Student: The target is the putative toxin Doc from Sphingomonas: MVAEPIWLSADDVREIHDDQIAVFGGLPGEKDFGLIESAVHAPVNLYLYQGESDVLRLGVHLCHALVRNHGFLDGNKRTAAVAMIEFVAINGYLLMVPDDDAEQPILGRWVEAITAGDLSEAQLYARLAGFMRAIAG

The starting binder is a nanobody, numbered sequentially along its chain: QVQLVESGGGLVQPGGSLRLSCAASRSLSPIISVGWYRQAPGKERESVASHMRFRPPEYADSVKGRFTISRDNAKNTVYLQMNSLKPEDTAVYYCTTLDYISGETSWGQGTQVTVSS

Modelled complex:
Amino acid sequence: MVAEPIWLSADDVREIHDDQIAVFGGLPGEKDFGLIESAVHAPVNLYLYQGESDVLRLGVHLCHALVRNHGFLDGNKRTAAVAMIEFVAINGYLLMVPDDDAEQPILGRWVEAITAGDLSEAQLYARLAGFMRAIAG
Amino acid sequence: QVQLVESGGGLVQPGGSLRLSCAASRSLSPIISVGWYRQAPGKERESVASHMRFRPPEYADSVKGRFTISRDNAKNTVYLQMNSLKPEDTAVYYCTTLDYISGETSWGQGTQVTVSS
């Protein structure tokens, strides 16, 4: 039996954002908190109305909604990336994207690409799927 | 690689309390799960408490209601509050973290807790 995913709240995403600003800097706060609320509901709606139950597809959808809605003053892309990772983690998976020597991590560059429209959700999913690992005990 | 250093252990009488601290060498921001394990002499290491972010903490049955895990990301520190201590709680206590970047569990070197009259 497939259990309904555990969803991040808008307050959870705000907490992630606060962490990102504290560590990496930038302007704290939201342009519009309603945009964050809308973004966190996007994967819930995909699950409820389109029958999507794949945790990574739901996480990618959350990430894309957060960057598209741009509800924070700074740190939208980094917050979206971390929110996706945290979402799959609370649903039982690690998303173990390799690190490279580039000045920006691979995942950050892919989130920039989806933000720019250079990468679709399907393409991001395909790149990430091989890095999913179930959390052992 | 995160280095973890536990402190706050010691000798305490039954019924007493201790608060263990675990200092991390870098930001806990990428850490999705924190935990405490313990190992008594001659026994296997066992999970005592764990806390995945945005989820309720989980505890071994033997410590429920007596122990509380918490963390303070601003201080890069994980805590274990231990109340109503029993001789059976005597062990070396280890702090653990799991981060989403490496997928590896990091372990401290441990702090001794002894509960004895």

Tutor: None of these binders has been made or tested, so every structure and binding effect is a prediction.

Student: The first step combines S27->N, M52->N and R53->P in the binder. Does that sacrifice binding strength?

Tutor: Yes, predicted strength falls sharply, so the starting design stays. There, binder S27 grazes target V23, M52 rests against target A89 and I90, and R53 forms salt bridges with target E15, D19 and E86. The variant cannot be placed reliably. Proline removes a positive charge and may distort CDR2, but no single substitution can be blamed.

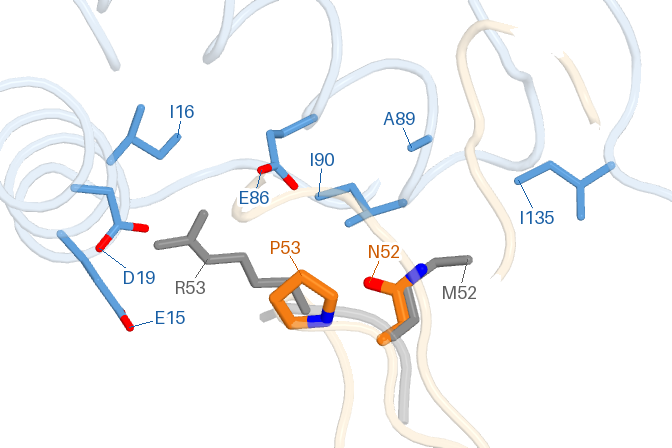
R53->P and M52->N laid onto the earlier pose near target E15, D19, E86, A89 and I90, with old side chains gray, new ones orange and target residues blue. Here and below, any dashes link polar atoms that lie close in one sampled model; the text counts only contacts that most of the models share.

Student: Does F54->K make the binder stick better?

Tutor: Yes, it improves predicted binding and is carried forward. In CDR2, phenylalanine lies against target L8, D12, E15, I16 and E86. Lysine touches target I6 and forms a salt bridge with D12, which plausibly suits this acidic patch better. The pose also shifts: binder R53 loses its bridges to target E15 and D19, while binder R55 and Y100 gain hydrogen bonds to the target's I90 backbone and E86, respectively.

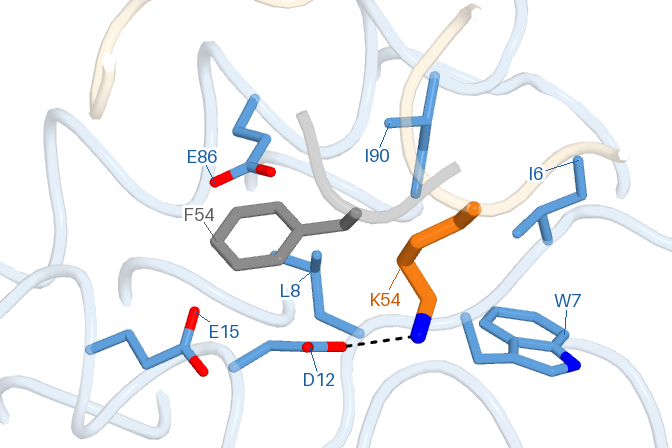
F54->K beside target I6, L8, D12, E15 and E86.

Student: Is the combination of S27->R, I101->V and G103->T an upgrade?

Tutor: Yes, a predicted upgrade, and all three are kept. In CDR1, position 27 trades a hydrogen bond with target D19 for a salt bridge. In CDR3, V101 settles against target V82 and I85, where isoleucine only brushes V82, and T103 rests on target M96, which glycine hardly reaches. Both charge pairing and closer packing may help, but their shares cannot be separated.

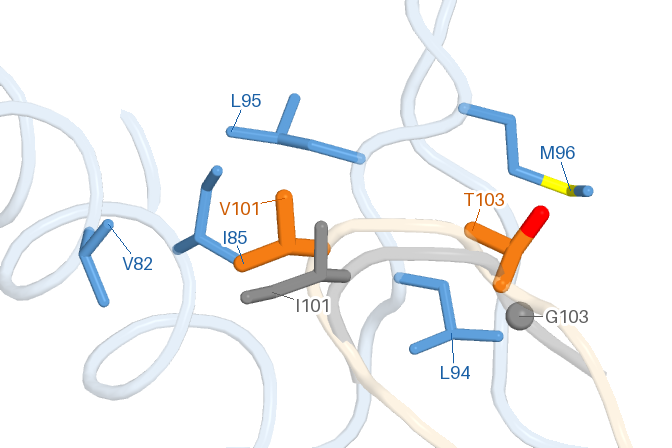
G103->T and I101->V beside target V82, I85 and M96.

Student: What would you expect R55->K to do to binding?

Tutor: Probably weaken it greatly, so arginine stays. R55 in CDR2 lies against target I6 and I90 and hydrogen bonds to the I90 backbone, whereas lysine scarcely reaches either residue. Binder R53 also loses its contacts with target D12. Since the charge is unchanged, arginine's reach and hydrogen bonding geometry seem to be what matters.

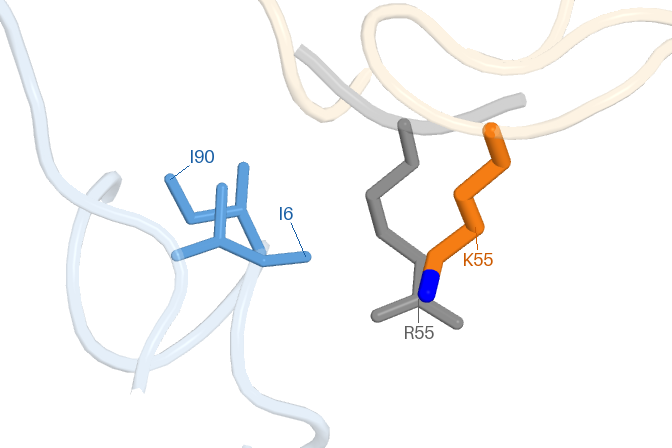
R55->K beside target I6 and I90.

Student: Is the Y100->L variant worse at binding than the best design so far?

Tutor: No, it is predicted to be better, and leucine is carried forward. Tyrosine at this CDR3 position touches target E86, A89 and L94, while leucine keeps only A89. A smaller nonpolar side chain may fit more easily, but the contacts alone do not explain the gain.

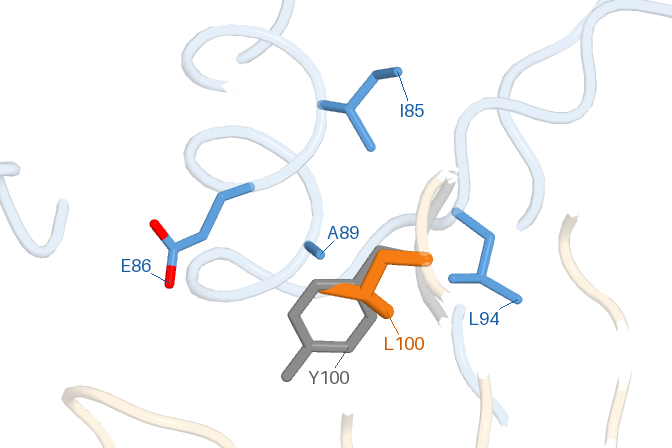
Y100->L beside target E86, A89 and L94.

Student: Is the M52->W variant going to bind worse?

Tutor: Yes, far worse in the prediction, so methionine remains. It nestles against A89 and I90 on a target helix, whereas tryptophan keeps A89 but exchanges I90 for target I135. The large, rigid ring probably cannot follow this surface as a flexible chain does.

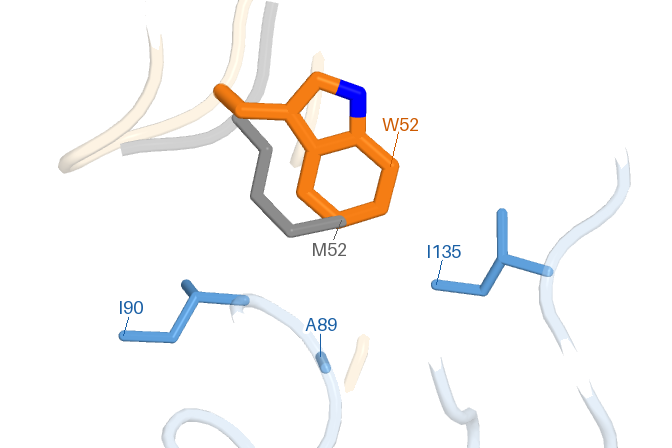
M52->W beside target A89, I90 and I135.

Student: Does combining R27->S, M52->L and K54->L sacrifice strength?

Tutor: Yes, a great deal of predicted strength, and none is kept. No dependable pose emerges. The substitutions remove the charges that pair binder R27 with target D19 and binder K54 with target D12, and put a branched side chain where methionine meets target A89 and I90. Any of these could contribute.

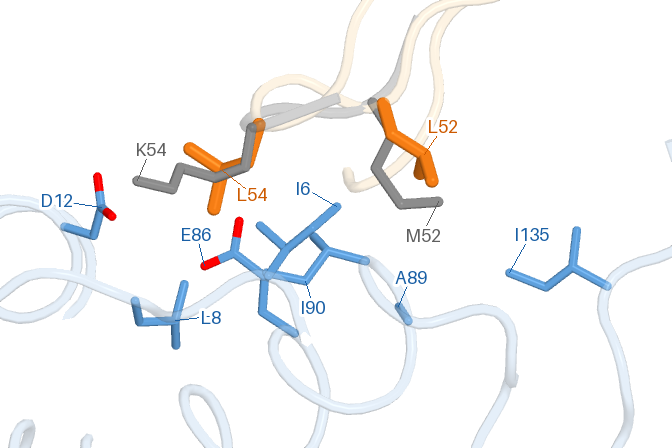
K54->L and M52->L laid onto the earlier pose near target I6, D12, A89 and I90.

Student: Does I31->R make the binder hold on better?

Tutor: No, predicted binding is much worse, and it is dropped. Isoleucine in CDR1 sits against target I16 and E86. Arginine keeps only E86, without forming a salt bridge, and binder R27 and P30 lose their packing against target D19. Despite the nearby acids, this spot appears to need a nonpolar partner for target I16.

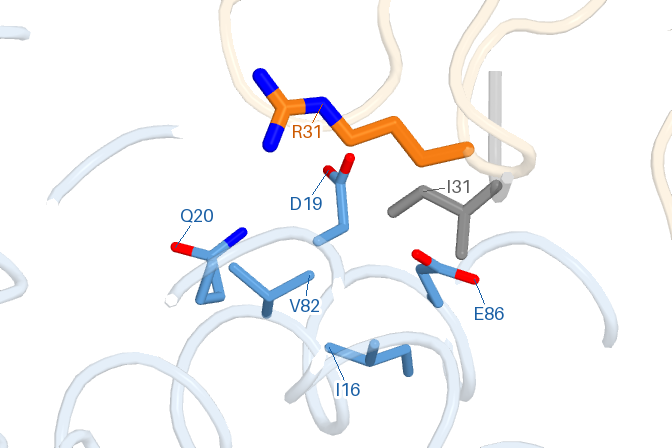
I31->R beside target I16, D19 and E86.

Student: Is P30->R an upgrade?

Tutor: No, a large predicted downgrade, so proline stays. Both residues touch target D19, and arginine gains no salt bridge there. Meanwhile, binder I31 comes away from target I16 and E86. Proline's rigidity may hold CDR1 in a shape that positions its neighbor.

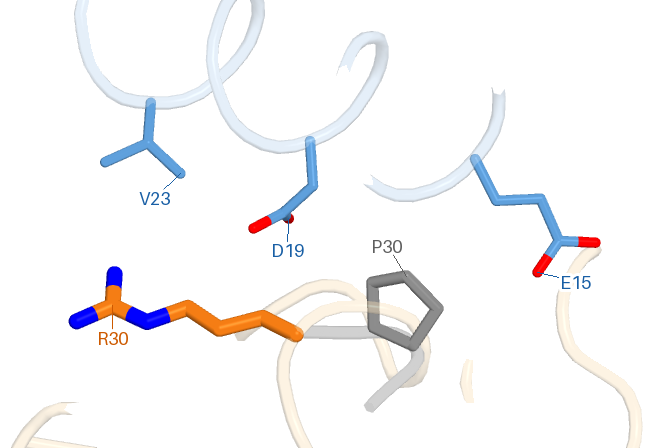
P30->R beside target E15, D19 and V23.

Student: What should M52->R, K54->F and V101->M together do to binding?

Tutor: They are expected to weaken it severely, and all are discarded. The variant has no trustworthy placement, so its contacts are unknown. It puts a charge where binder M52 meets the target's nonpolar A89 and I90, removes the lysine paired with target D12, and lengthens the side chain facing target V82 and I85. Which matters most is unclear.

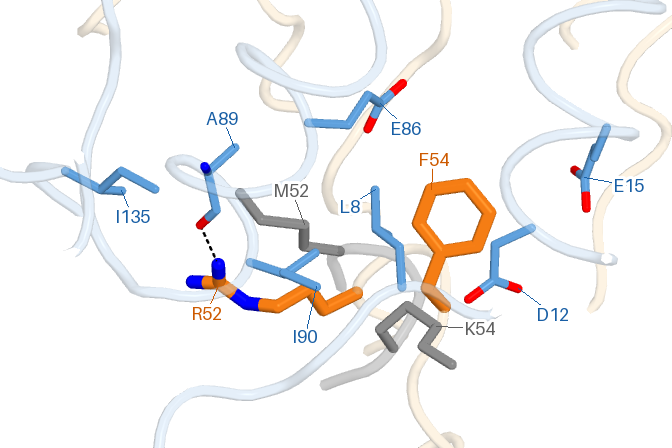
K54->F and M52->R with target D12, E86, A89 and I90.

Student: Is the R27->N variant a poorer binder than the best design so far?

Tutor: No, it is computed to be about equivalent, and arginine stays. Asparagine gives up the salt bridge to target D19 and makes no lasting contact, while binder L98 loses touch with target L94. That bridge therefore seems dispensable, as can happen when water competes for a charge pair.

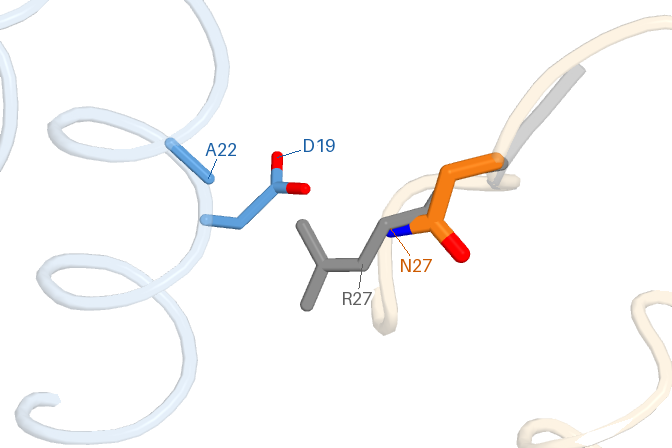
R27->N beside target D19 and A22.

Student: Will the R53->F variant bind worse?

Tutor: Yes, it is predicted to bind far worse and is set aside. Arginine forms salt bridges with target E15 and E86 and a hydrogen bond to the target's D12 backbone. Phenylalanine leans on D12 and E86 but can make none of those bonds, and binder I31 also loses its packing. This acidic cluster appears to need a positive hydrogen bond donor.

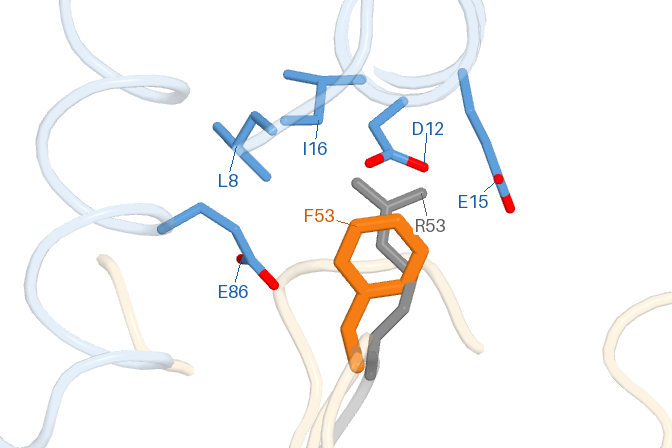
R53->F beside target D12, E15 and E86.

Student: Does I31->K cost binding strength?

Tutor: Yes, the predicted cost is large, so isoleucine remains. Its packing against target I16 and E86 gives way to glancing contacts with target D19 and V82. A new hydrogen bond from binder S29 to target D19 does not make up for it. As with arginine, a long, charged side chain seems ill suited here.

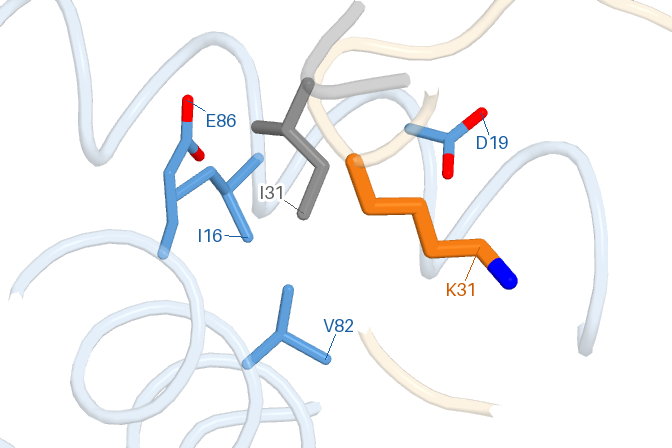
I31->K beside target I16, D19, V82 and E86.

Student: Does K54->V help the binder stick?

Tutor: No, it makes modelled binding much worse, and lysine is retained. Lysine touches target I6, D12 and I90 and pairs with the charge of D12. With valine, the binder adopts a different pose in which this residue meets target I90 and I135. The salt bridge may help set the binder's orientation.

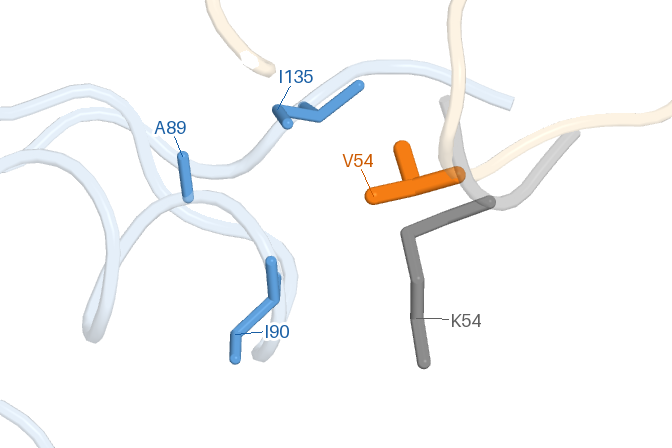
K54->V near target A89, I90 and I135, with the old binder laid onto the new pose.

Student: Is I31->V an upgrade?

Tutor: No, more of a sidegrade in predicted binding, so isoleucine stays. Valine preserves the contacts with target I16 and E86 and adds V82. Alongside the arginine and lysine results, this suggests that a branched, nonpolar side chain matters more than its exact size.

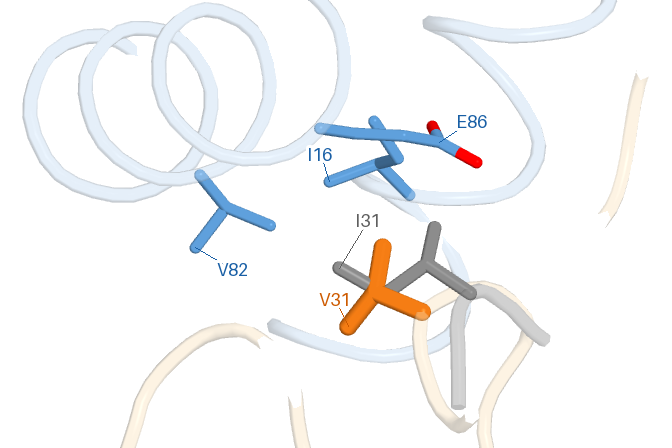
I31->V beside target I16, V82 and E86.

Student: What do you expect from L100->R?

Tutor: Much weaker predicted binding, so leucine remains. Leucine rests on target A89, whereas arginine forms salt bridges with target E15, D19 and E86 in a shifted pose. Binder R27 then loses target D19, and binder I31 loses target I16. The acidic patch may draw the arginine over at the expense of the overall fit.

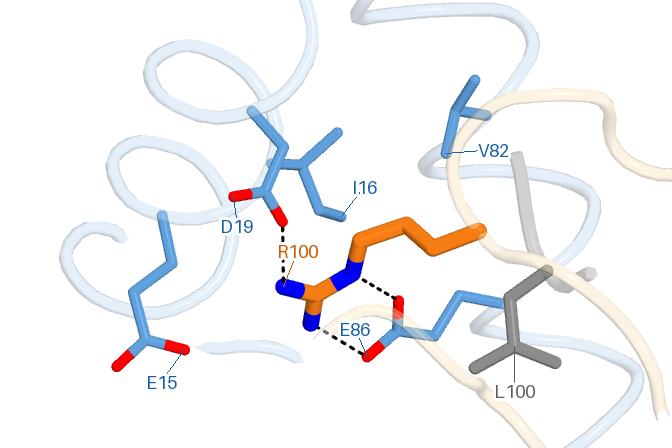
L100->R near target E15, I16, D19 and E86, with the old binder laid onto the new pose.

Student: Is the T103->Q variant worse at binding than the best design so far?

Tutor: No, the prediction is about level, and threonine stays. Glutamine keeps the contact with target M96 and adds a hydrogen bond to the backbone of L95, in a target strand. That bond may only replace one with water.

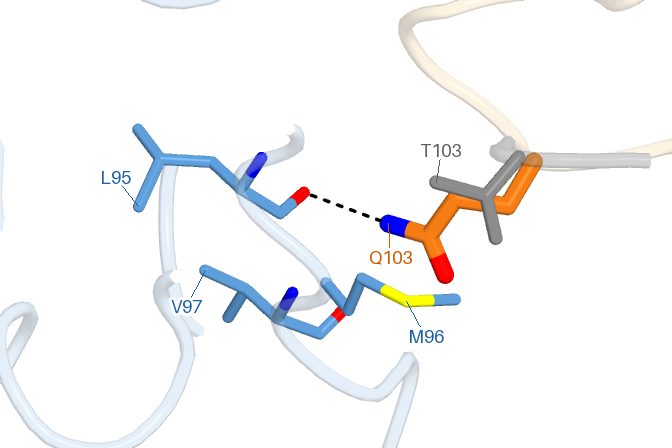
T103->Q beside target L95 and M96.

Student: Is the V101->I variant going to bind worse?

Tutor: No, it is expected to bind about equally, and valine stays. Both side chains lie against target V82 and I85, so this nonpolar patch seems to accept an extra carbon without rewarding it.

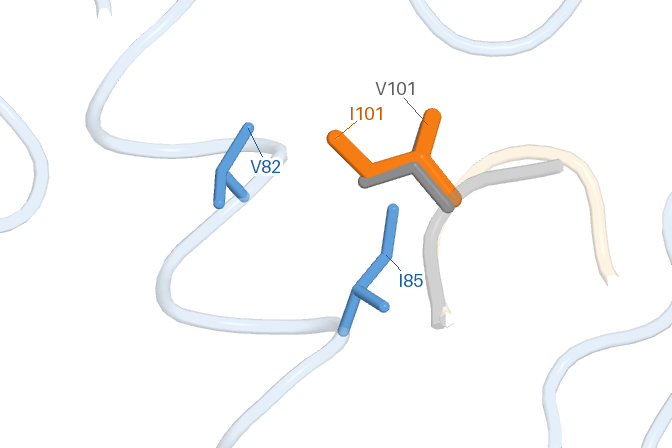
V101->I beside target V82 and I85.

Student: Which design is best overall?

Tutor: The one carrying S27->R, F54->K, Y100->L, I101->V and G103->T. It is predicted to bind far better than the start, with a confidently modelled interface. Its sequence is: QVQLVESGGGLVQPGGSLRLSCAASRRLSPIISVGWYRQAPGKERESVASHMRKRPPEYADSVKGRFTISRDNAKNTVYLQMNSLKPEDTAVYYCTTLDLVSTETSWGQGTQVTVSS

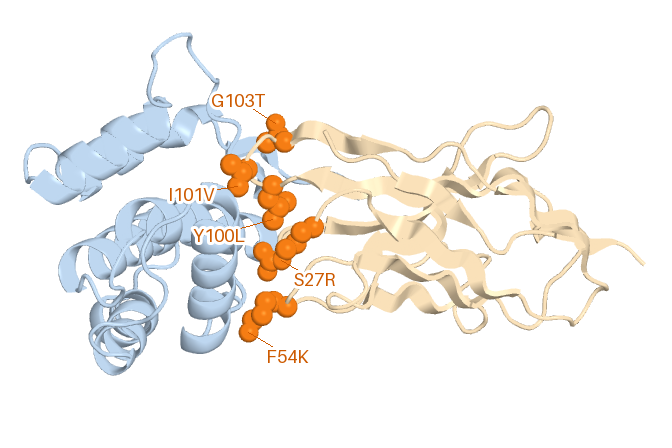
The whole final complex, with the target pale blue, the binder pale orange and side chains that differ from the start as orange spheres.

Student: What does this target want from a binder?

Tutor: The predictions favor precisely placed positive side chains in CDR2: R53 for target E15 and E86, K54 for target D12, and arginine rather than lysine at 55 for the target's I90 backbone. Around these, they favor moderately sized nonpolar residues: M52 against target A89 and I90, L100 against target A89, and isoleucine or valine both at 31, facing target I16, and at 101, facing target V82 and I85. Binder P30 seems worth keeping, while positions 27 and 103 tolerate asparagine and glutamine, respectively.

They disfavor tryptophan at binder position 52 and nonpolar replacements at 53 or 54. They also disfavor adding positive charge simply because the target surface is acidic: at binder positions 30, 31 and 100 it sharply weakens predicted binding, even where new salt bridges form.